# Reshaping a nanobody's interface with NE0395

One lysine stood out on the surface of NE0395, a UPF0235 protein from Betaproteobacteria. Set in a strand, it met the starting nanobody's CDR3 through packing, hydrogen bonds and a salt bridge.

Target sequence: MSWYSFGNDRSLLILKLYVQPGARQTEAVGICGEELKIKLAALPVDGKANRALTEFLAKRFNVPRKNITLKRGEQSRHKVVEVCQSSNGPEVLFSEMRAE

Starting nanobody: EVQLVESGGGLVQPGGSLRLSCAASGRTFSIDAMAWYRQAPGKGRELVAGILPEDVTFYADSVKGRFTISRDNAKNTLYLQMNSLRPEDTAVYYCVAFRFAEVTPDSDGGRLIDYWGQGTLVTVSS

Computed backbone of the complex, before any changes:
Amino acid sequence: MSWYSFGNDRSLLILKLYVQPGARQTEAVGICGEELKIKLAALPVDGKANRALTEFLAKRFNVPRKNITLKRGEQSRHKVVEVCQSSNGPEVLFSEMRAE
Amino acid sequence: EVQLVESGGGLVQPGGSLRLSCAASGRTFSIDAMAWYRQAPGKGRELVAGILPEDVTFYADSVKGRFTISRDNAKNTLYLQMNSLRPEDTAVYYCVAFRFAEVTPDSDGGRLIDYWGQGTLVTVSS
């Protein structure tokens, strides 16, 4: 099973993430099991880490933050996030695959 | 181990078209993504187009609407259809295959493991 999938509508992207707070910079760092590991530049406090994650994803996918839904894992490193109405796919999480 | 061999490059006039091919061989079952990069004289390599599972395709802004990436999984071959070519598209074009690096909760590895072809030259000139 892949770390990303689409809902019934291709406008819904579902991400399975392993999030590690306390990093110097936010970046995707590889596949951990069936999850994408993301190092996150935020204090390891749930409110701050979750906000930093949703801000990072909104910027990468070029969508309003309201289009990023933390579906599961509010108090866990193992998170499921939904991205709605993005014209960009999961490739934007890797700098090697970002156009611009 | 994955080997990539590009073909289809050449000299073409502005406004013309070319189709690049990339034959993949070896451990192709381990490939997660493929892409085309290009390197113009005196410049660095830049992403042109890529393809991921689930028919996810993506393009550099400079080629959107003119270039189309596609893949024939039965032949393990990646294609780049290049239309409306411009002199600034002149470059060596590289086929690239990626495998997502596997990491653990306690360690980081390389983000991607990449395999590169030797490149094919595309020259767009009157």

All structures and effects described here were computed, not measured. Numbering runs sequentially along each chain rather than by an antibody scheme. Each candidate was made by mutating the running best, initially the starting nanobody.

## 1. A33→L

A33 in CDR1 only grazed target M97. Per the model, A33→L probably lowered affinity sharply. No reliable pose emerged, perhaps because leucine did not fit among its neighbours as they then stood.

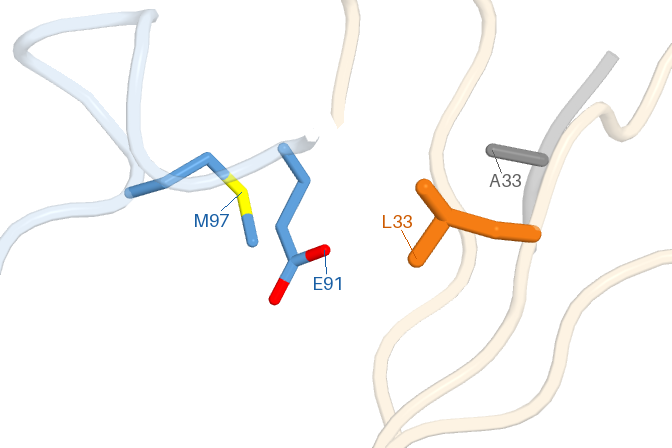
A33→L near target E91 and M97, with the old side chain gray, the new one orange and target residues blue. Only one of the repeated predictions is pictured each time, with dashes for its possible hydrogen bonds; the text goes by what most predictions agree on, which may be fewer bonds.

## 2. E54→G + F100→L + A101→S

The backbones of E54 (CDR2) and A101 (CDR3) hydrogen-bonded to target R10 and I31, respectively, while F100 (CDR3) lay against target I31, F94 and M97. With these swaps, the nanobody ended up a weaker predicted binder. Both backbone bonds survived, but L100 missed target M97 and binder D108 lost its salt bridge to target K39. Thinner hydrophobic packing may have contributed.

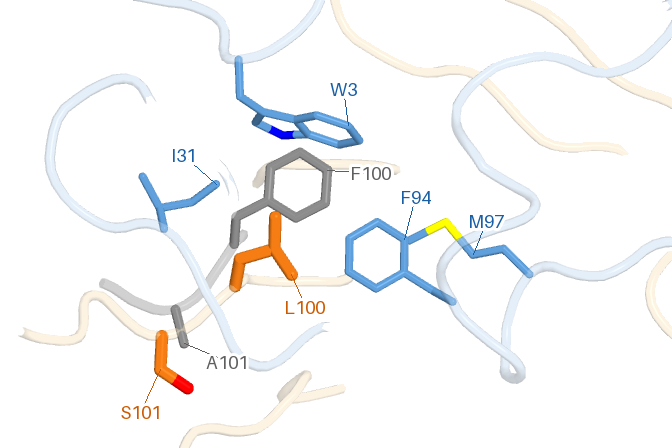
F100→L + A101→S beside target W3, I31, F94 and M97.

## 3. R111→Y

R111 in CDR3 formed salt bridges with target E27 and E96, bonded to the target's A28 backbone and touched its A28, V29 and F94. Tyrosine made for a far worse predicted binder, with no dependable pose. A neutral ring presumably could not replace a positive charge beside acidic residues.

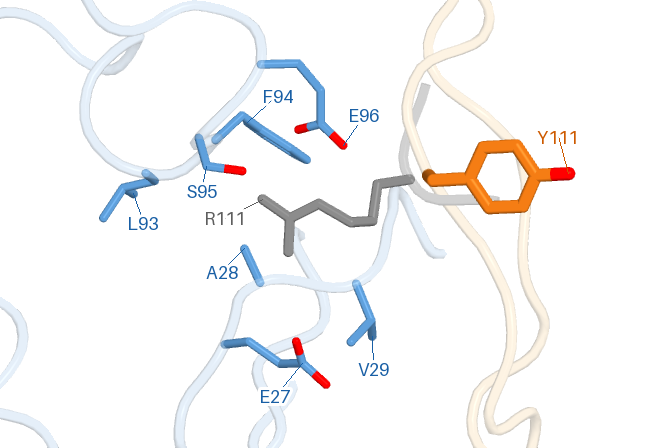
R111→Y among target E27, A28, V29, F94 and E96.

## 4. E54→Y + F100→W + T104→L

The backbones of E54 and CDR3's T104 bonded to target R10 and K37, respectively, and F100 covered target I31, F94 and M97. The model suggested a steep fall in affinity. It could not place the binder reliably; crowding by tryptophan was one possible cause.

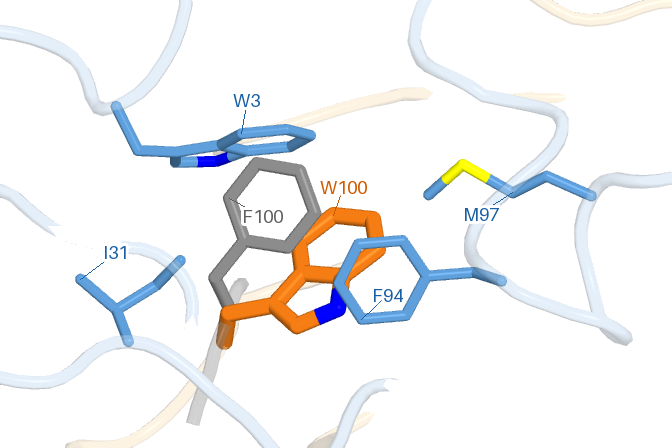
F100→W laid onto the earlier pose, with target W3, I31, F94 and M97.

## 5. E54→D + F100→Q + V103→F

E54 bonded to target R10, and F100 occupied the hydrophobic patch around target F94. V103 in CDR3 touched target G30, C32 and K37 and paired backbones with target I31. Once mutated, the nanobody ended up much weaker in prediction, its pose uncertain. Either polarity at 100 or bulk at 103 could have hurt.

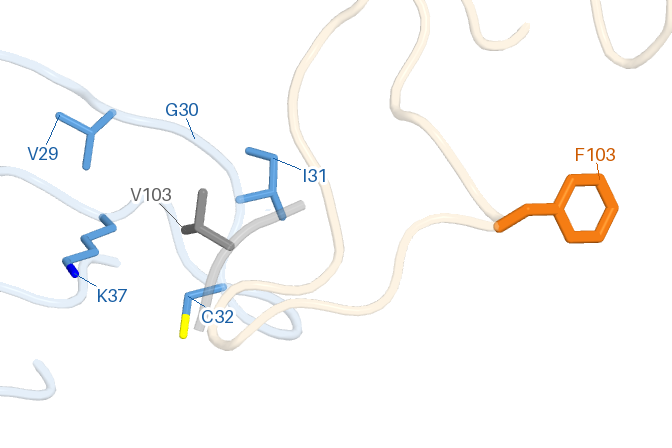
V103→F laid onto the earlier pose, with target G30, I31, C32 and K37.

## 6. D55→Y + V103→W + R111→H

D55 in CDR2 brushed target R10, V103 lay along the target's G30–C32 strand, and R111 paired with target E27 and E96. These mutations made for a far worse modelled binder. No clear pose formed. Tryptophan may have crowded the strand, and the mostly neutral histidine was unlikely to keep arginine's salt bridges.

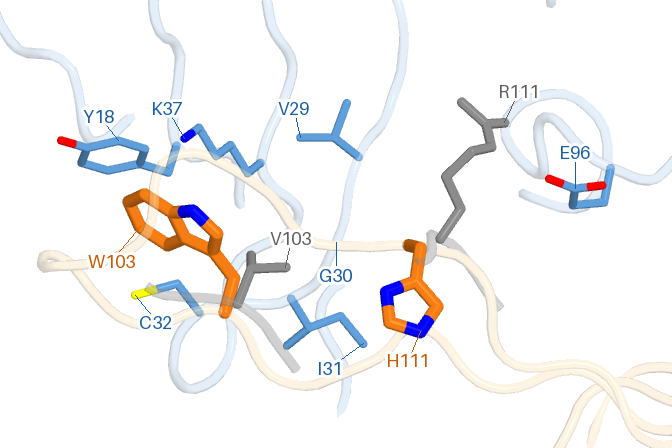
V103→W + R111→H with target Y18, G30, C32, K37 and E96.

## 7. E54→W + P105→I + L112→V

E54 bonded to target R10. In CDR3, P105 rested on target Y18 and C32 and bonded to K37, while L112 touched target F94, E96 and M97. Per the model, affinity probably dropped greatly. Without a trustworthy pose, the loss of proline's rigidity or of leucine's reach remained a guess at the cause.

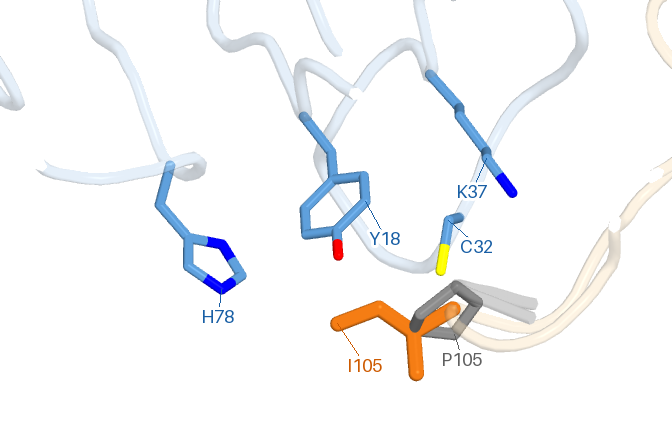
P105→I near target Y18, C32, K37 and H78.

## 8. V103→Y + T104→S + G109→V

Within CDR3, V103 lined target G30 and C32, T104 bonded to target K37, and G109 skimmed target V29. The swaps left a much weaker predicted binder with no settled pose. Another aromatic at 103 hinted at limited room, though replacing glycine could also have strained the loop.

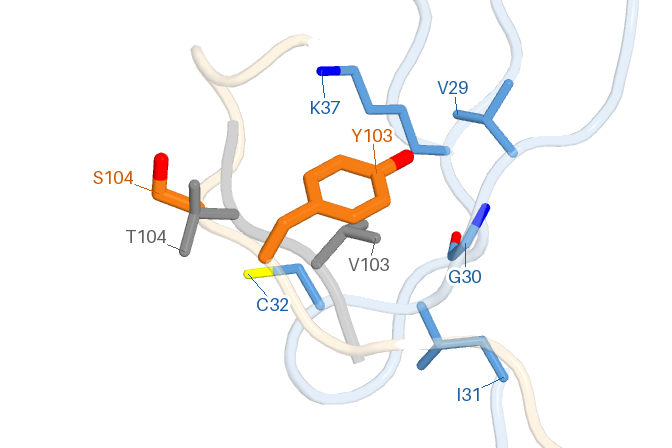
V103→Y + T104→S beside target V29, G30, I31, C32 and K37.

## 9. A101→P

A101 shared a backbone hydrogen bond with target I31. Proline made for a better predicted binder, and this candidate became the running best. The bond persisted, binder G109 gained a backbone bond to target V29, and binder F100 and A33 settled against target W3 and M97, respectively, although R111 lost some packing. Proline restricts backbone rotation, so it plausibly held CDR3 in a shape suited to the target strand.

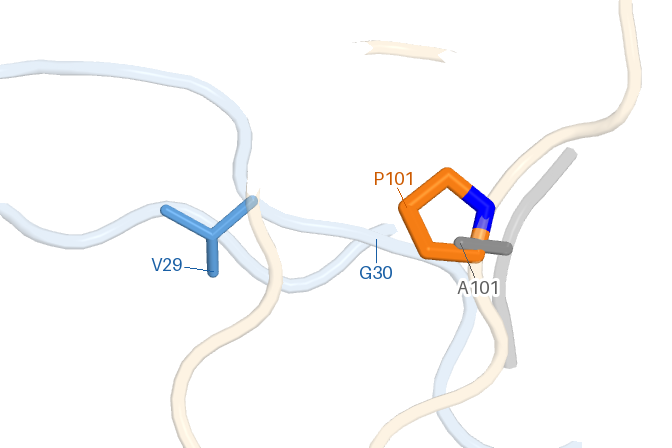
A101→P next to target V29 and G30.

## 10. E54→D + V103→Q + L112→K

E54 bonded to target R10, V103 sat against target G30, C32 and K37, and L112 contacted target F94 and E96. The model indicated a large loss of affinity and gave no reliable pose. Glutamine may have been too long or polar for valine's niche, but its effect was not isolated.

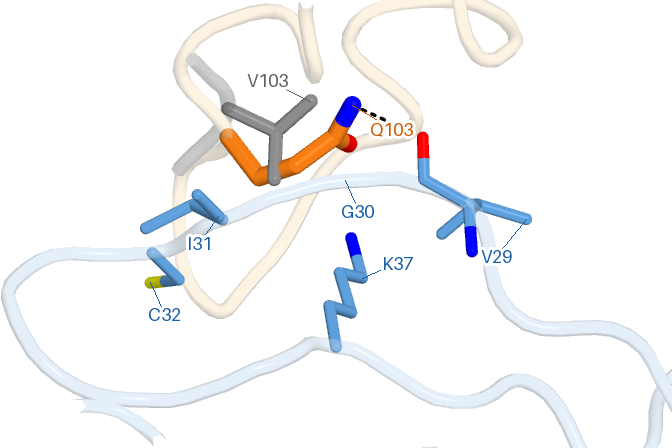
V103→Q with target G30, I31, C32 and K37.

## 11. D32→V + L52→M + E54→G

D32 in CDR1 had no stable contact, L52 in CDR2 touched target E91 and M97, and E54 bonded to target R10. The mutated nanobody ended up weaker in the model. M52 reached target Y4, P90 and E91, V32 made only glancing contacts, and G54 kept its bond. Binder F100 moved from target W3 and M97 toward A28–G30, and binder T104 lost its bond to target K37, suggesting a costly CDR3 rearrangement.

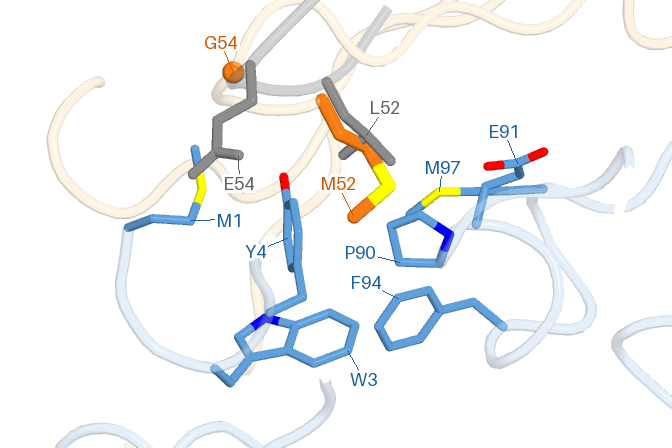
L52→M + E54→G near target Y4, P90, E91 and M97.

## 12. V56→M + F98→I + F100→N

V56 in CDR2 touched target F6 and P90. In CDR3, F98 met target E96 and M97, and F100 met target W3, I31, F94 and M97. The combination made for a far worse computed binder with an unresolved pose. Removing both rings may have stripped away central hydrophobic packing.

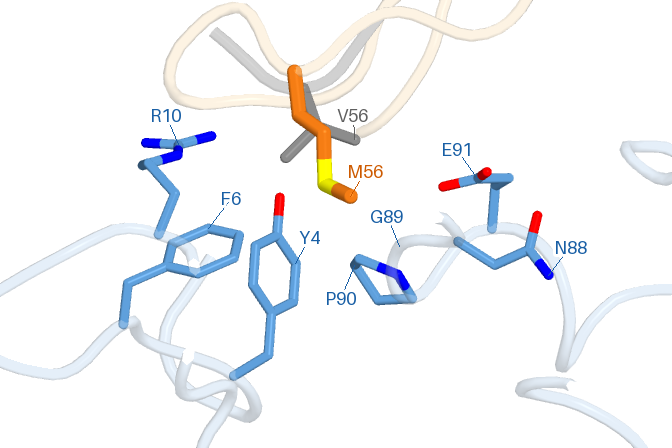
V56→M laid onto the earlier pose, with target Y4, F6, R10 and P90.

## 13. L112→V

L112 lay against target F94 and E96, its backbone bonding to the latter. Per the model, L112→V probably cut affinity severely. V112 kept only target F94, while binder D108 lost its salt bridge to target K37 and G109 its bond to target V29. The shorter, β-branched side chain apparently unsettled the neighbouring loop.

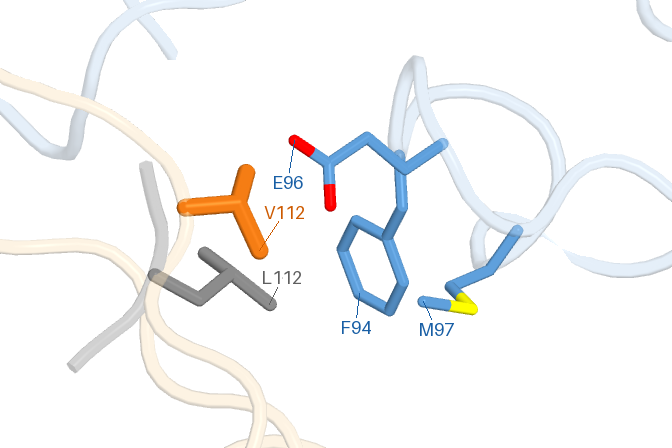
L112→V beside target F94, E96 and M97.

## 14. F29→S + L52→F + E102→Y

F29 in CDR1 made no lasting contact, L52 touched target E91 and M97, and E102 in CDR3 grazed target I31. With these swaps, predicted binding ended up far weaker. The pose shifted: F52 met target F6 and G89–E91, Y102 met target I31, and S29 stayed clear. Framework Y37 lost its bond to target E96, and L47 its contact with target M97. The new rings may have gained packing by displacing the binder.

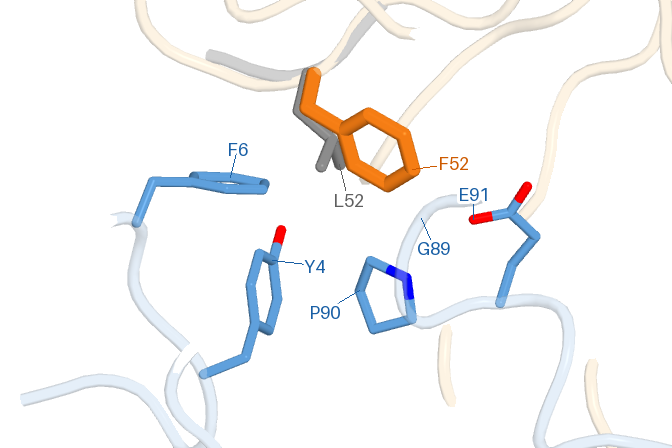
L52→F with the old binder laid onto the new pose, near target Y4, F6, P90 and E91.

## 15. F58→R + F100→L + D108→P

F58 in CDR2 covered target E91 and M97, F100 occupied the hydrophobic patch, and D108 in CDR3 formed salt bridges with target K37 and K39. The set made for a much worse predicted binder, lacking a credible pose. Losing the negative charge, the aromatic packing or both could account for this.

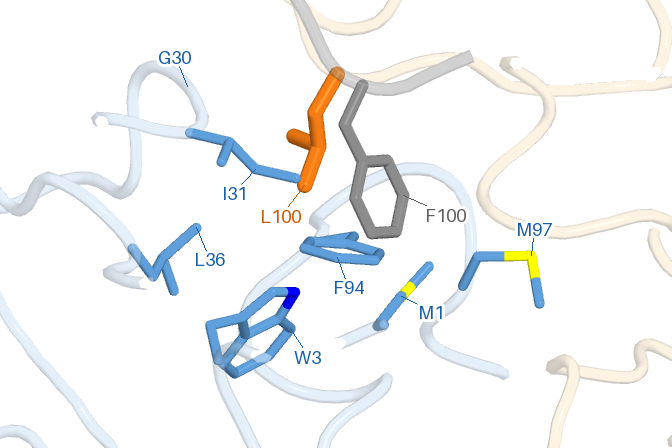
F100→L among target W3, I31, L36, F94 and M97.

## 16. A33→L + L52→M + L112→E

A33 touched target M97, L52 touched target E91 and M97, and L112 touched target F94 and E96. Per the model, this combination probably boosted affinity, and it became the running best. L33 contacted target E91, F94 and M97, while M52 spanned target Y4, P90, E91 and F94. E112 lay against target F94 and S95 and hydrogen-bonded to the S95 and E96 backbone. Binder F100 gave up target W3 and M97, and Y37 lost its hydrogen bond.

Enclosing target F94 may have outweighed those losses. Since A33→L had fared badly alone, its effect seemed to depend on its surroundings, and no single mutation could take the credit.

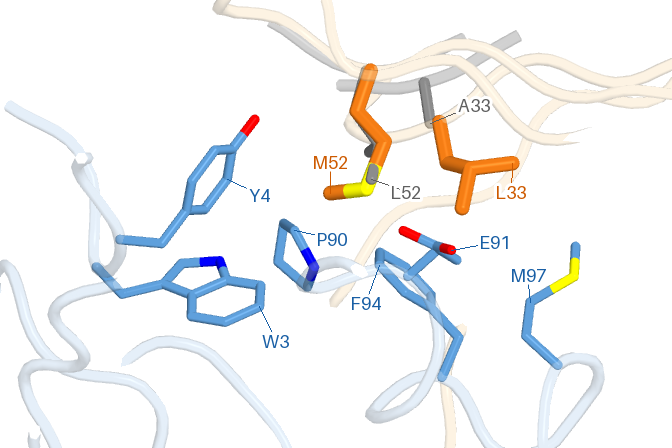
A33→L + L52→M with target Y4, P90, E91, F94 and M97.

## 17. E102→A

E102 only brushed target I31. With alanine swapped in, the nanobody was predicted to bind much like the running best, which was retained. A102 made the same glancing contact, suggesting that glutamate added little.

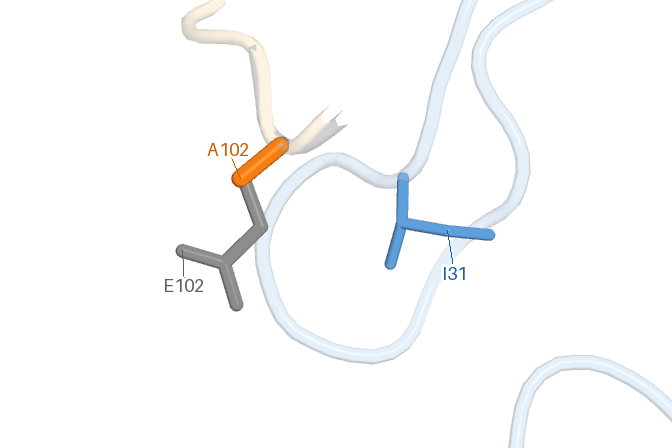
E102→A beside target I31.

## 18. F100→K

F100 now nestled against target A28, G30, I31, L36 and F94. Lysine made for a worse predicted binder. K100 kept most of that packing and bonded to the backbone of target L93, but binder R111 lost its salt bridge to target E96. The new bond probably did not repay the cost of placing a charge in nonpolar surroundings.

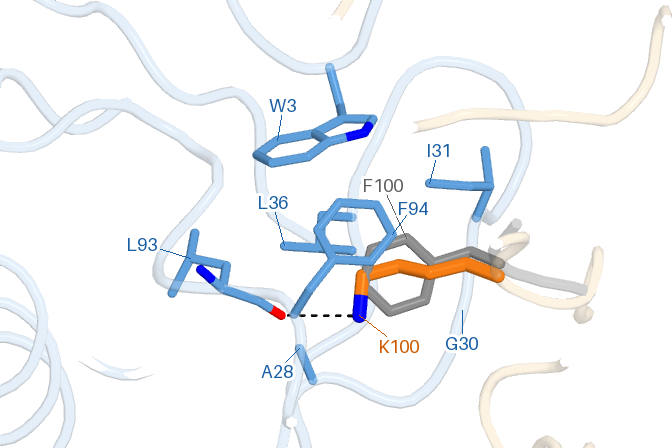
F100→K among target A28, G30, I31, L36, L93 and F94.

## What the target wanted

Candidate 16 was the overall best. It carried A33→L + L52→M + A101→P + L112→E and was predicted to bind far better than the start, with a confidently modelled interface.

Final nanobody: EVQLVESGGGLVQPGGSLRLSCAASGRTFSIDLMAWYRQAPGKGRELVAGIMPEDVTFYADSVKGRFTISRDNAKNTLYLQMNSLRPEDTAVYYCVAFRFPEVTPDSDGGREIDYWGQGTLVTVSS

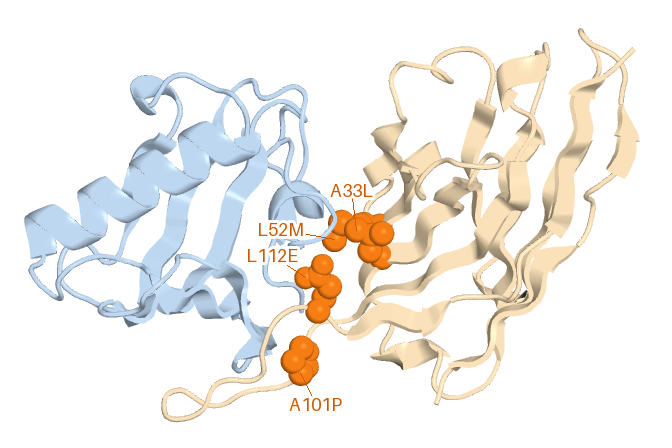
The final complex, with the target pale blue, the binder pale orange and side chains that differ from the start as orange spheres.

The predictions favored hydrophobic cover around target F94 and M97, supplied by binder L33, M52, F58, F98 and F100, with framework Y37 and L47 alongside. L33, M52 and the backbone-bonding E112 were supported only as a set, in the presence of P101. Along the target's strands, the favored CDR3 used P101 and a compact V103 to pair backbones with target I31, and P105 to cover target Y18 and C32. Its charges were complementary, with D108 facing target K37 and K39, and R111 facing target E96.

The clearest changes to avoid were lysine at binder position 100, tyrosine at 111, valine at 112 and leucine at 33 on its own. Larger residues at 103 and all other replacements tried for F100 were also disfavored, though only in combinations. Position 102 tolerated alanine with essentially no change in predicted affinity.